Shaping a minibinder against a DUF4174 protein

A tryptophan on a surface loop stands out in the DUF4174 domain-containing protein from Catalinimonas. Its broad ring lies near a lysine, an aspartate and a threonine, offering a binder both oily and polar surface. An 88-residue helical minibinder was modelled against this site and altered in a series of candidates, each built on the running best. All the structures and the effects of substitutions were computed, not measured.

Target sequence: MKIINIYLIIILISMSKPALSQGIQIPGPYHWKNRIILLFSSNHGDKYQQQLEVFNTESAGMKDRDLVVFYIKDNIVESPKGKTYNEKEAERLREQFQIVENAFSVILIGKDGTQKLKQDEVLSTDKLFAVIDAMPMRRREMRQDGNY

Starting binder: SMEEDLREVKENMRAYARVVEEALMKEYKTRAERKEALYPVMGAAFSLFKQLFPELNNDEVEELTLEFMDKVKEELIKADKAEEAANA

A model of the two together, with the target as the first chain:
């Protein structure tokens, strides 16, 4: 099968408008637009509070890198846009990303939709930004002048 | 071989970028619309390259995808300039 023919077919199909979805889709509408942090925690863990403080301190750097955060707690998920989802969605996301109930975990999903980092300890923004700044897409973003 | 296939993709990359550019210019009348349309094109290209080159890791596939998208953007810029010249 010629590579050329596959290229044309898939690219033309990709120009279709996406269908609406009811549940959280990762990367979903964020694909190629945002990098995603999935922050799994118990409702009251010390690591969770430390992680929030770390992110808040460097909010400008996170915004510059197009980072958005999903907060996945025991019985609720909060999306980056502020919409909340119930325990069923929290359980689904834990199953999808293989997170034990009540465990603290931080996952980074790149703009390409693939998992770049997963750790059970508080993630410093120094490490987070170093991982992002090495990505091919990030290097291009730092050189773009606002054309396409 | 993978190396021969990768060379073929890179040698023909601009020709395929031209096809994509022509489709985007036909379908979308504003630059803003065409910029938004690049996201699903990138997704499809990434998926295609992962399938064609399973030995490449995700960062290598991303780099190849972005190389292709660079060509698409270059062709879109050329098309914008040609439109501006025709309307002057």
């Amino acid at each position: 099968m010629k590579i050329i023919n596959i290229y044309l077919i898939i690219i033309l199909i990709s120009m279709s408008k996406p269908a609406l979805s009811q549940g959280i889709q990762i990367p979903g509408p964020y694909h190629w637009k945002n990098r995603i942090i999935l922050l799994f925690s118990s409702n009251h863990g010390d690591k969770y509070q430390q992680q929030l403080e770390v992110f808040n301190t460097e909010s400008a750097g996170m915004k510059d890198r197009d980072l958005v955060v999903f907060y996945i707690k025991d019985n609720i998920v909060e999306s980056p846009k502020g919409k909340t989802y119930n325990e069923k969605e929290a359980e689904r996301l834990r199953e999808q990303f293989q997170i034990v109930e009540n465990a603290f975990s931080v996952i980074l999903i790149g703009k390409d939709g693939t998992q770049k980092l997963k750790q059970d300890e508080v993630l410093s923004t120094d490490k987070l930004f170093a991982v992002i700044d090495a990505m091919p897409m990030r290097r291009r973003e730092m050189r773009q002048d606002g054309n396409y | 071989s993978m190396e021969e296939d990768l060379r073929e993709v890179k040698e023909n990359m601009r020709a395929y970028a031209r096809v994509v550019e022509e489709a985007l210019m036909k379908e979308y009348k504003t630059r803003a619309e065409r910029k938004e349309a690049l996201y699903p094109v990138m997704g499809a290209a990434f998926s295609l390259f992962k399938q064609l080159f399973p030995e490449l890791n995700n960062d290598e596939v991303e780099e190849l995808t972005l190389e292709f998208m660079d060509k698409v953007k270059e062709e879109l810029i050329k098309a914008d300039k040609a439109e501006e010249a025709a309307n002057a």

At the start, the binder's second helix laid Tyr39, Met42 and Phe46 against that tryptophan, target Trp32. Its third helix ran past target Pro136, Met137 and Arg140, while its first met the target's hydrophobic N-terminal stretch. Several binder side chains also gathered around the target's C-terminal Tyr148.

The first candidate, Arg31Phe + Met42Leu + Leu66Trp, was predicted to be strongly deleterious. Binder Arg31 had rested on target Tyr148, Met42 on Trp32, and Leu66 on Pro136, Met137 and Arg140. The altered binder could not be placed reliably, so there were no new contacts to read, and no single substitution could be blamed.

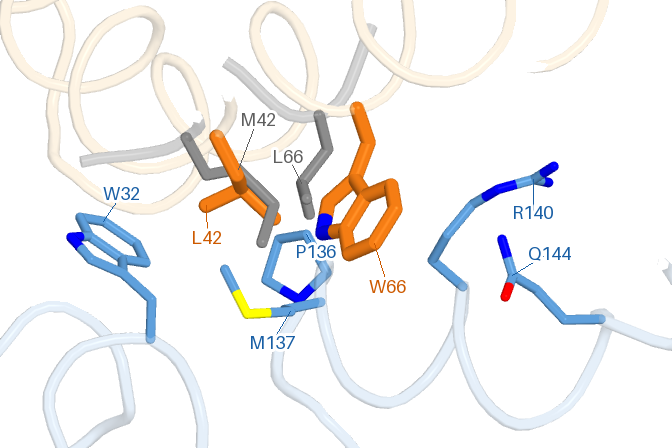
Leu66Trp and Met42Leu, with old side chains in gray, new ones in orange, and target residues including Trp32, Pro136, Met137 and Arg140 in blue. In every panel, a dashed line is a polar contact in that particular model; the discussion ignores those that don't recur across predictions.

Leu66Val was disfavored by the calculation. On the third helix, valine still reached target Met137 and Arg140 but no longer Pro136. Binder Met42 picked up Met137, while Phe46 and Asn58 lost target Thr114. Valine is a carbon shorter than leucine and was probably too small to span the patch.

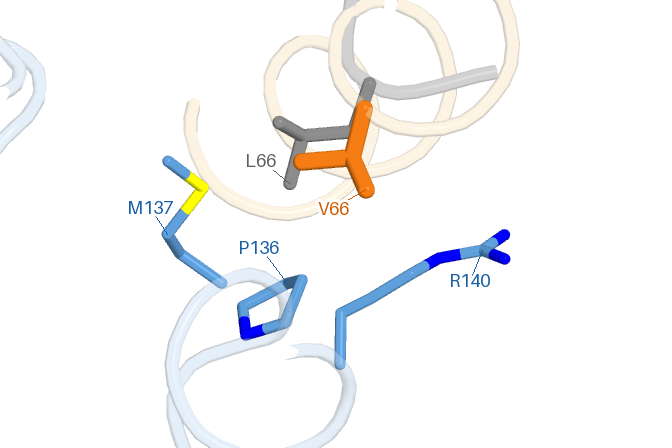
Leu66Val beside target Pro136, Met137 and Arg140.

Glu27Gln was predicted to be neutral. This first-helix glutamate had no stable partner on the target, and glutamine only grazed target Ile13, so removing the charge apparently mattered little.

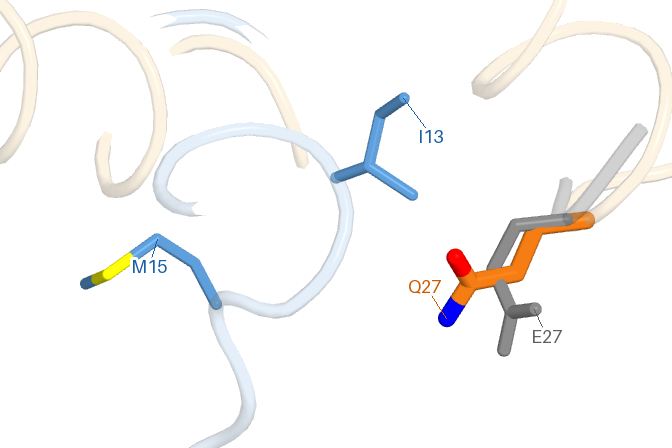
Glu27Gln with target Ile13 and Met15.

Leu38Tyr + Phe49Trp + Asp59Glu was expected to hurt badly. On the second helix, Leu38 had touched target Tyr148 and Phe49 had made no lasting contact. On the third, Asp59 had formed a salt bridge with target Lys116, close to the like charge of target Asp112. With all three enlarged, no dependable binding arrangement emerged, leaving the cause unresolved.

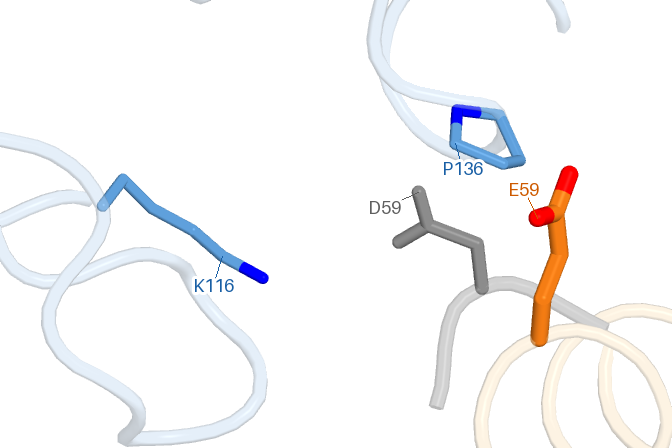
Asp59Glu with target Lys116 and Pro136.

The calculation was indifferent to Leu24Ile + Ala44Leu + Asp80Glu. Binder position 24, on the first helix, stayed out of steady contact, and Leu44, on the second, just brushed target Ile13. On the third, Glu80 preserved the aspartate's packing and hydrogen bond with target Tyr148. Another hydrogen bond to that tyrosine passed from binder Arg34 to Arg31, plausibly an even trade.

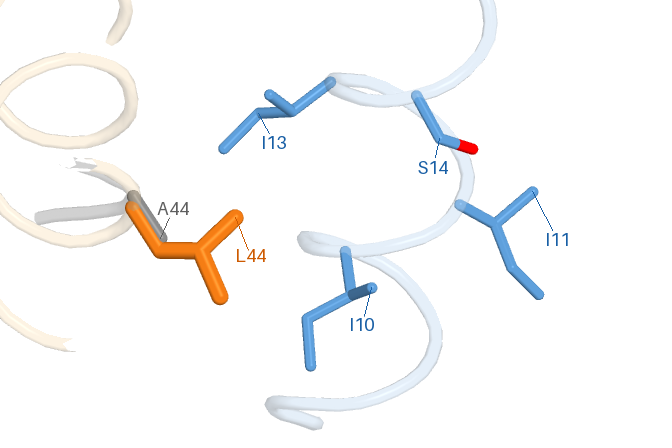
Ala44Leu near target Ile10, Ile11, Ile13 and Ser14.

Leu66Arg was predicted to destabilize the complex severely. Leucine's fit against target Pro136, Met137 and Arg140 gave way to a binder with no trustworthy placement. Arginine would bring a long, positively charged side chain onto a largely nonpolar patch beside the target's own arginine, a likely mismatch.

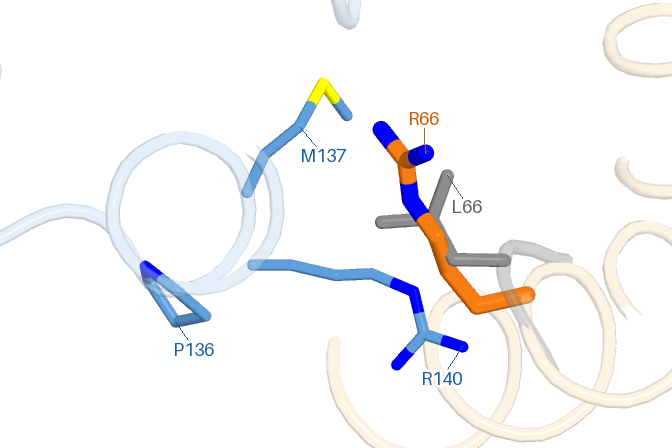
Leu66Arg with target Pro136, Met137 and Arg140.

Glu27Gln + Lys71Pro + Ile77Gln was predicted to be beneficial and became the running best. Binder positions 27 and 71 had no steady target contact before or after, and Gln77, on the third helix, lay against target Asn147 and Tyr148 as isoleucine had. Elsewhere, binder Val41 gained target Met15 and binder Met42 gained target Met137, while Arg34 lost its hydrogen bond to Tyr148. Proline tends to bend or break a helix, so Pro71 may have adjusted the third helix, but its effect was not isolated. Glu27Gln alone had made little difference.

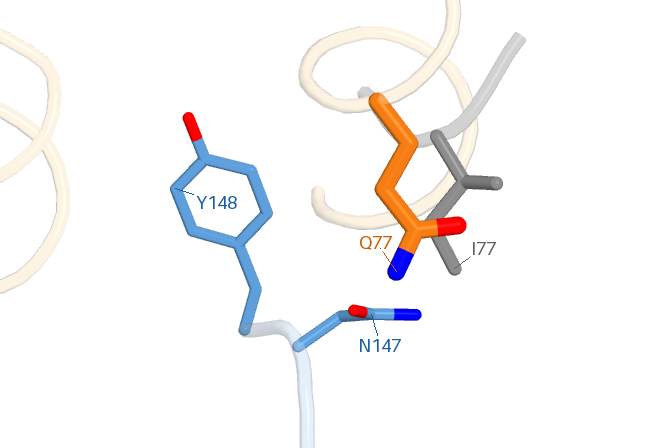
Ile77Gln beside target Asn147 and Tyr148.

On that new background, Ala85Glu left the prediction essentially unchanged. Neither side chain engaged the target from the far end of the third helix, which probably explains why the charge was tolerated.

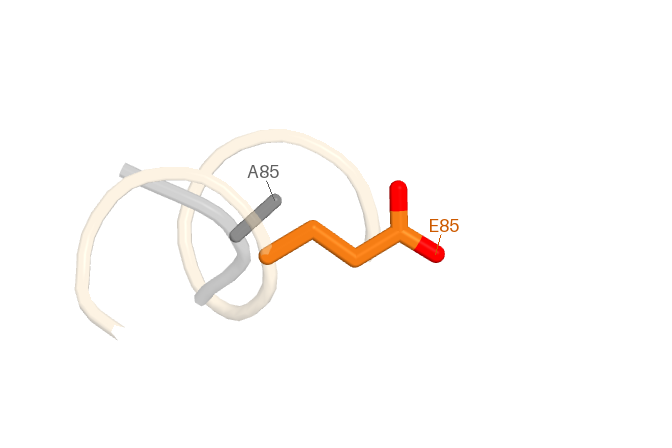
Ala85Glu, with no target residue near enough to draw.

Arg31Lys came out neutral in the calculation. The second-helix arginine had leaned on target Tyr148, whereas lysine found no regular partner, suggesting that this contact was dispensable.

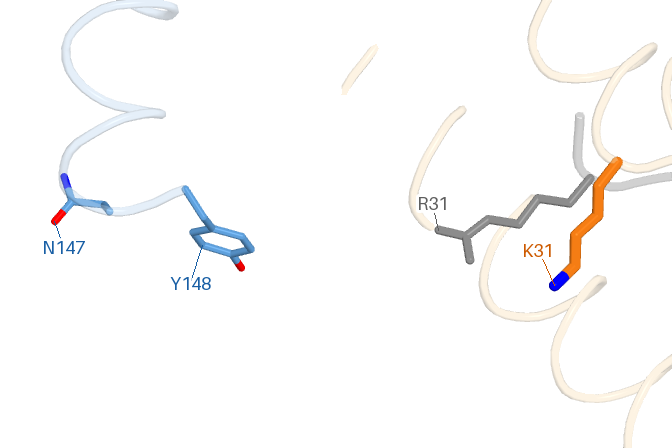
Arg31Lys with target Asn147 and Tyr148.

Phe46Tyr was predicted to be deleterious. Phenylalanine had covered target Trp32, Asp112 and Thr114. Tyrosine kept the first two and added a hydrogen bond to Asp112, but the binder shifted. Its first helix gained contacts with target Tyr7, Ile11 and Met15, while binder Val41 left Met15 and binder Glu62 stopped packing against Trp32 and Asp112. Accommodating the hydroxyl may have cost more than the hydrogen bond returned.

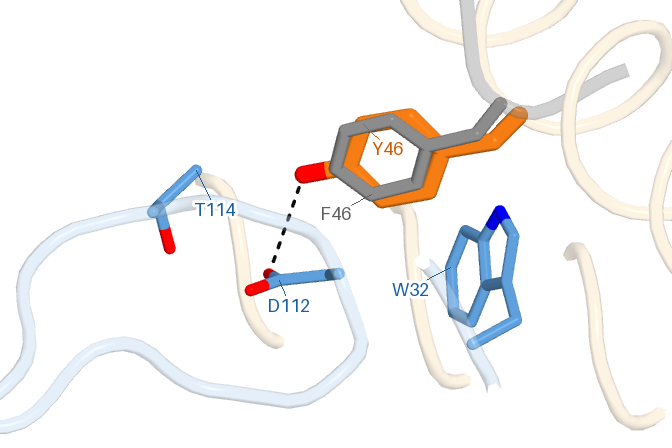
Phe46Tyr among target Trp32, Asp112 and Thr114.

The calculation favored Asp80Tyr, which was carried forward into the running best. The third-helix aspartate had packed against target Tyr148 and hydrogen-bonded to it, but the new tyrosine made no persistent target contact. Binder Arg31, Lys35 and Leu38 also let go of Tyr148. These losses do not explain the gain, though they suggest that holding the target's tail was unnecessary.

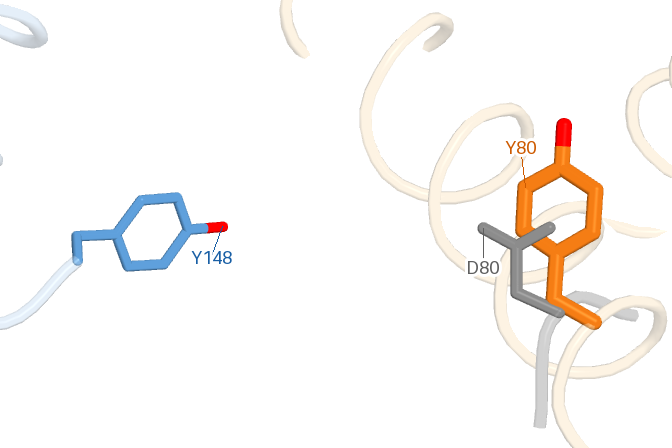
Asp80Tyr with target Tyr148.

Leu48Lys + Asn58Pro + Thr65Ser was strongly disfavored by the calculation. On the second helix, leucine against target Tyr7 became lysine against Ile6. On the third, Pro58 still met target Thr114, while Ser65 lost threonine's faint touch on Trp32. Binder Phe46 also lost Thr114, and Glu62 its packing with Trp32 and Asp112. A charge facing hydrophobic residues or a proline constraining the backbone could each have contributed.

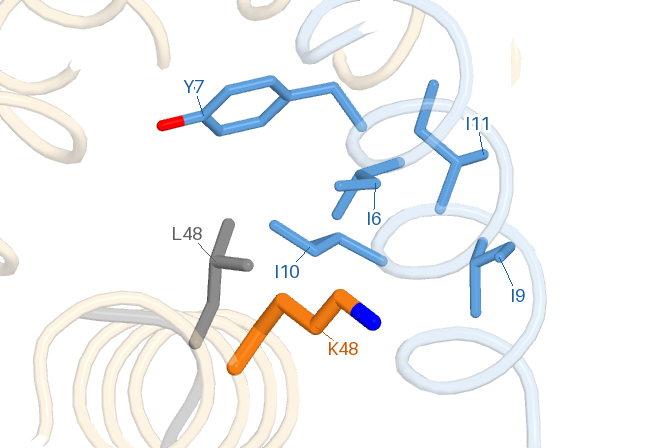
Leu48Lys near target Ile6, Tyr7, Ile9, Ile10 and Ile11.

Ala23Lys + Glu62Gln + Leu66Val was predicted to be highly deleterious. On the first helix, Lys23 reached target Leu12 and Met15, where alanine had only skimmed Met15. Gln62 kept glutamate's hydrogen bond to the target Met137 backbone and replaced a like-charge encounter with Asp112 by a hydrogen bond, but lost Trp32. Val66 again fell short of Pro136. Valine had been disfavored alone and probably contributed, though the larger penalty could not be apportioned.

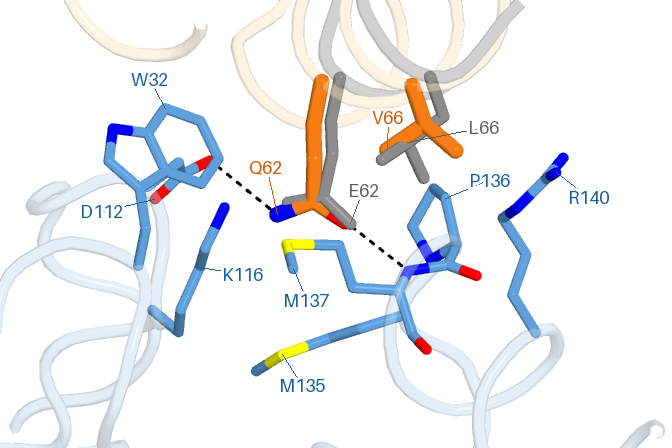
Glu62Gln and Leu66Val with target Trp32, Asp112, Pro136, Met137 and Arg140.

A large destabilization was predicted for Asn58Gln. At the start of the third helix, glutamine retained asparagine's packing against target Thr114 and added a hydrogen bond to it, while binder Asp59 no longer sat close to target Asp112. Those changes look helpful and do not account for the result.

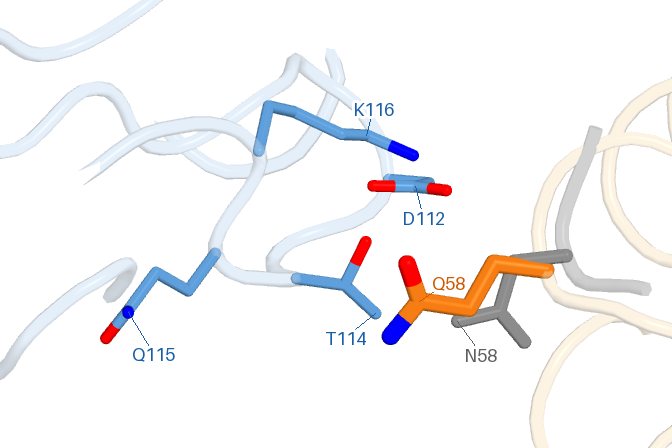
Asn58Gln beside target Asp112, Thr114, Gln115 and Lys116.

Tyr39Phe + Ala44Gln + Leu66Trp was expected to hurt greatly. Binder Tyr39 had lain against target Trp32 and Lys33, Ala44 had grazed Ser14, and Leu66 had occupied its patch around Pro136. The new complex was too uncertain to interpret. Both candidates containing Leu66Trp ended this way, hinting that tryptophan was too bulky there, although it was never tried alone.

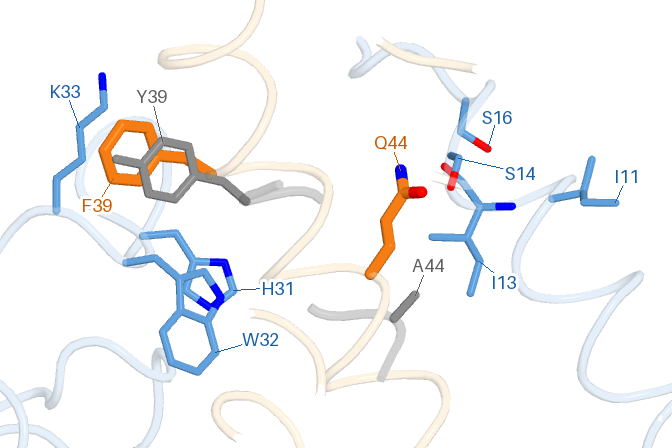
Tyr39Phe and Ala44Gln with target residues including Ser14, Trp32 and Lys33.

Asn57Thr + Glu62Gln + Ala88Lys was predicted to be neutral. Binder loop positions 57 and 88 had no steady target partners in either form. Although the binder shifted, Gln62 kept target Trp32, Pro136 and the hydrogen bond to the Met137 backbone, and it also hydrogen-bonded to Asp112. A negative charge at position 62 therefore seemed optional, at least in this combination.

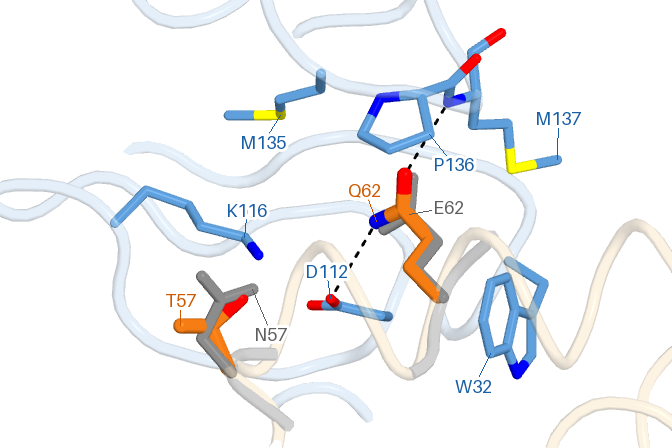
Glu62Gln and Asn57Thr with target Trp32, Asp112, Lys116, Pro136 and Met137.

Tyr16Phe + Gln27Glu + Glu36Leu was predicted to destabilize the complex. Binder Tyr16 had rested on target Ile4, Gln27 had brushed Met15, and Glu36, on the second helix, had formed a salt bridge with target Lys33. None of the replacements held a steady contact. Losing the salt bridge is a plausible cause, but the substitutions were not separated.

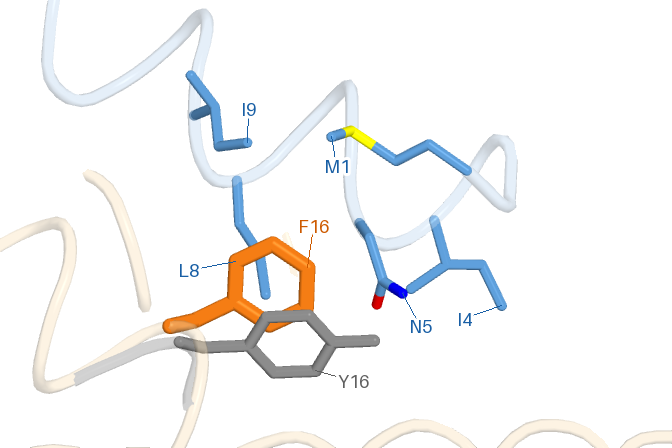
Tyr16Phe near target Met1, Ile4, Asn5, Leu8 and Ile9.

The best design overall carried Glu27Gln + Lys71Pro + Ile77Gln + Asp80Tyr. The calculation favored it over the start by a wide margin, and its interface was predicted with confidence.

Final binder: SMEEDLREVKENMRAYARVVEEALMKQYKTRAERKEALYPVMGAAFSLFKQLFPELNNDEVEELTLEFMDPVKEELQKAYKAEEAANA

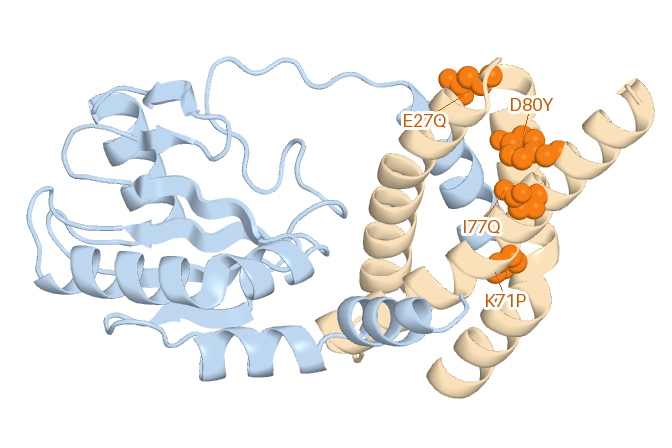
The final complex, with the target in pale blue, the binder in pale orange, and side chains that differ from the start as orange spheres.

For this target, the predictions favored a binder that surrounds Trp32 with large aromatic and hydrophobic side chains, here Tyr39, Met42 and Phe46, with phenylalanine preferred to tyrosine at 46. Against target Pro136, Met137 and Arg140, they favored a medium-sized hydrophobic residue at binder position 66: leucine, rather than the shorter valine, the charged arginine or, less certainly, the bulky tryptophan. Beside target Thr114, asparagine at 58 was strongly preferred to glutamine. Position 62 hydrogen-bonded to the target Met137 backbone as glutamate, and glutamine was tolerated there in one combination.

Around that core, the favored design paired binder Glu36, Asp59 and Asp70 with target Lys33, Lys116 and Arg140, and set binder Tyr16, Leu24, Leu48 and Leu52 against the hydrophobic N-terminal stretch, though none of these was tested alone. Contacts with target Tyr148 appeared expendable. The predictions favored preserving the fit around Trp32, Thr114 and Pro136, and avoiding larger side chains there even when they offered an extra hydrogen bond.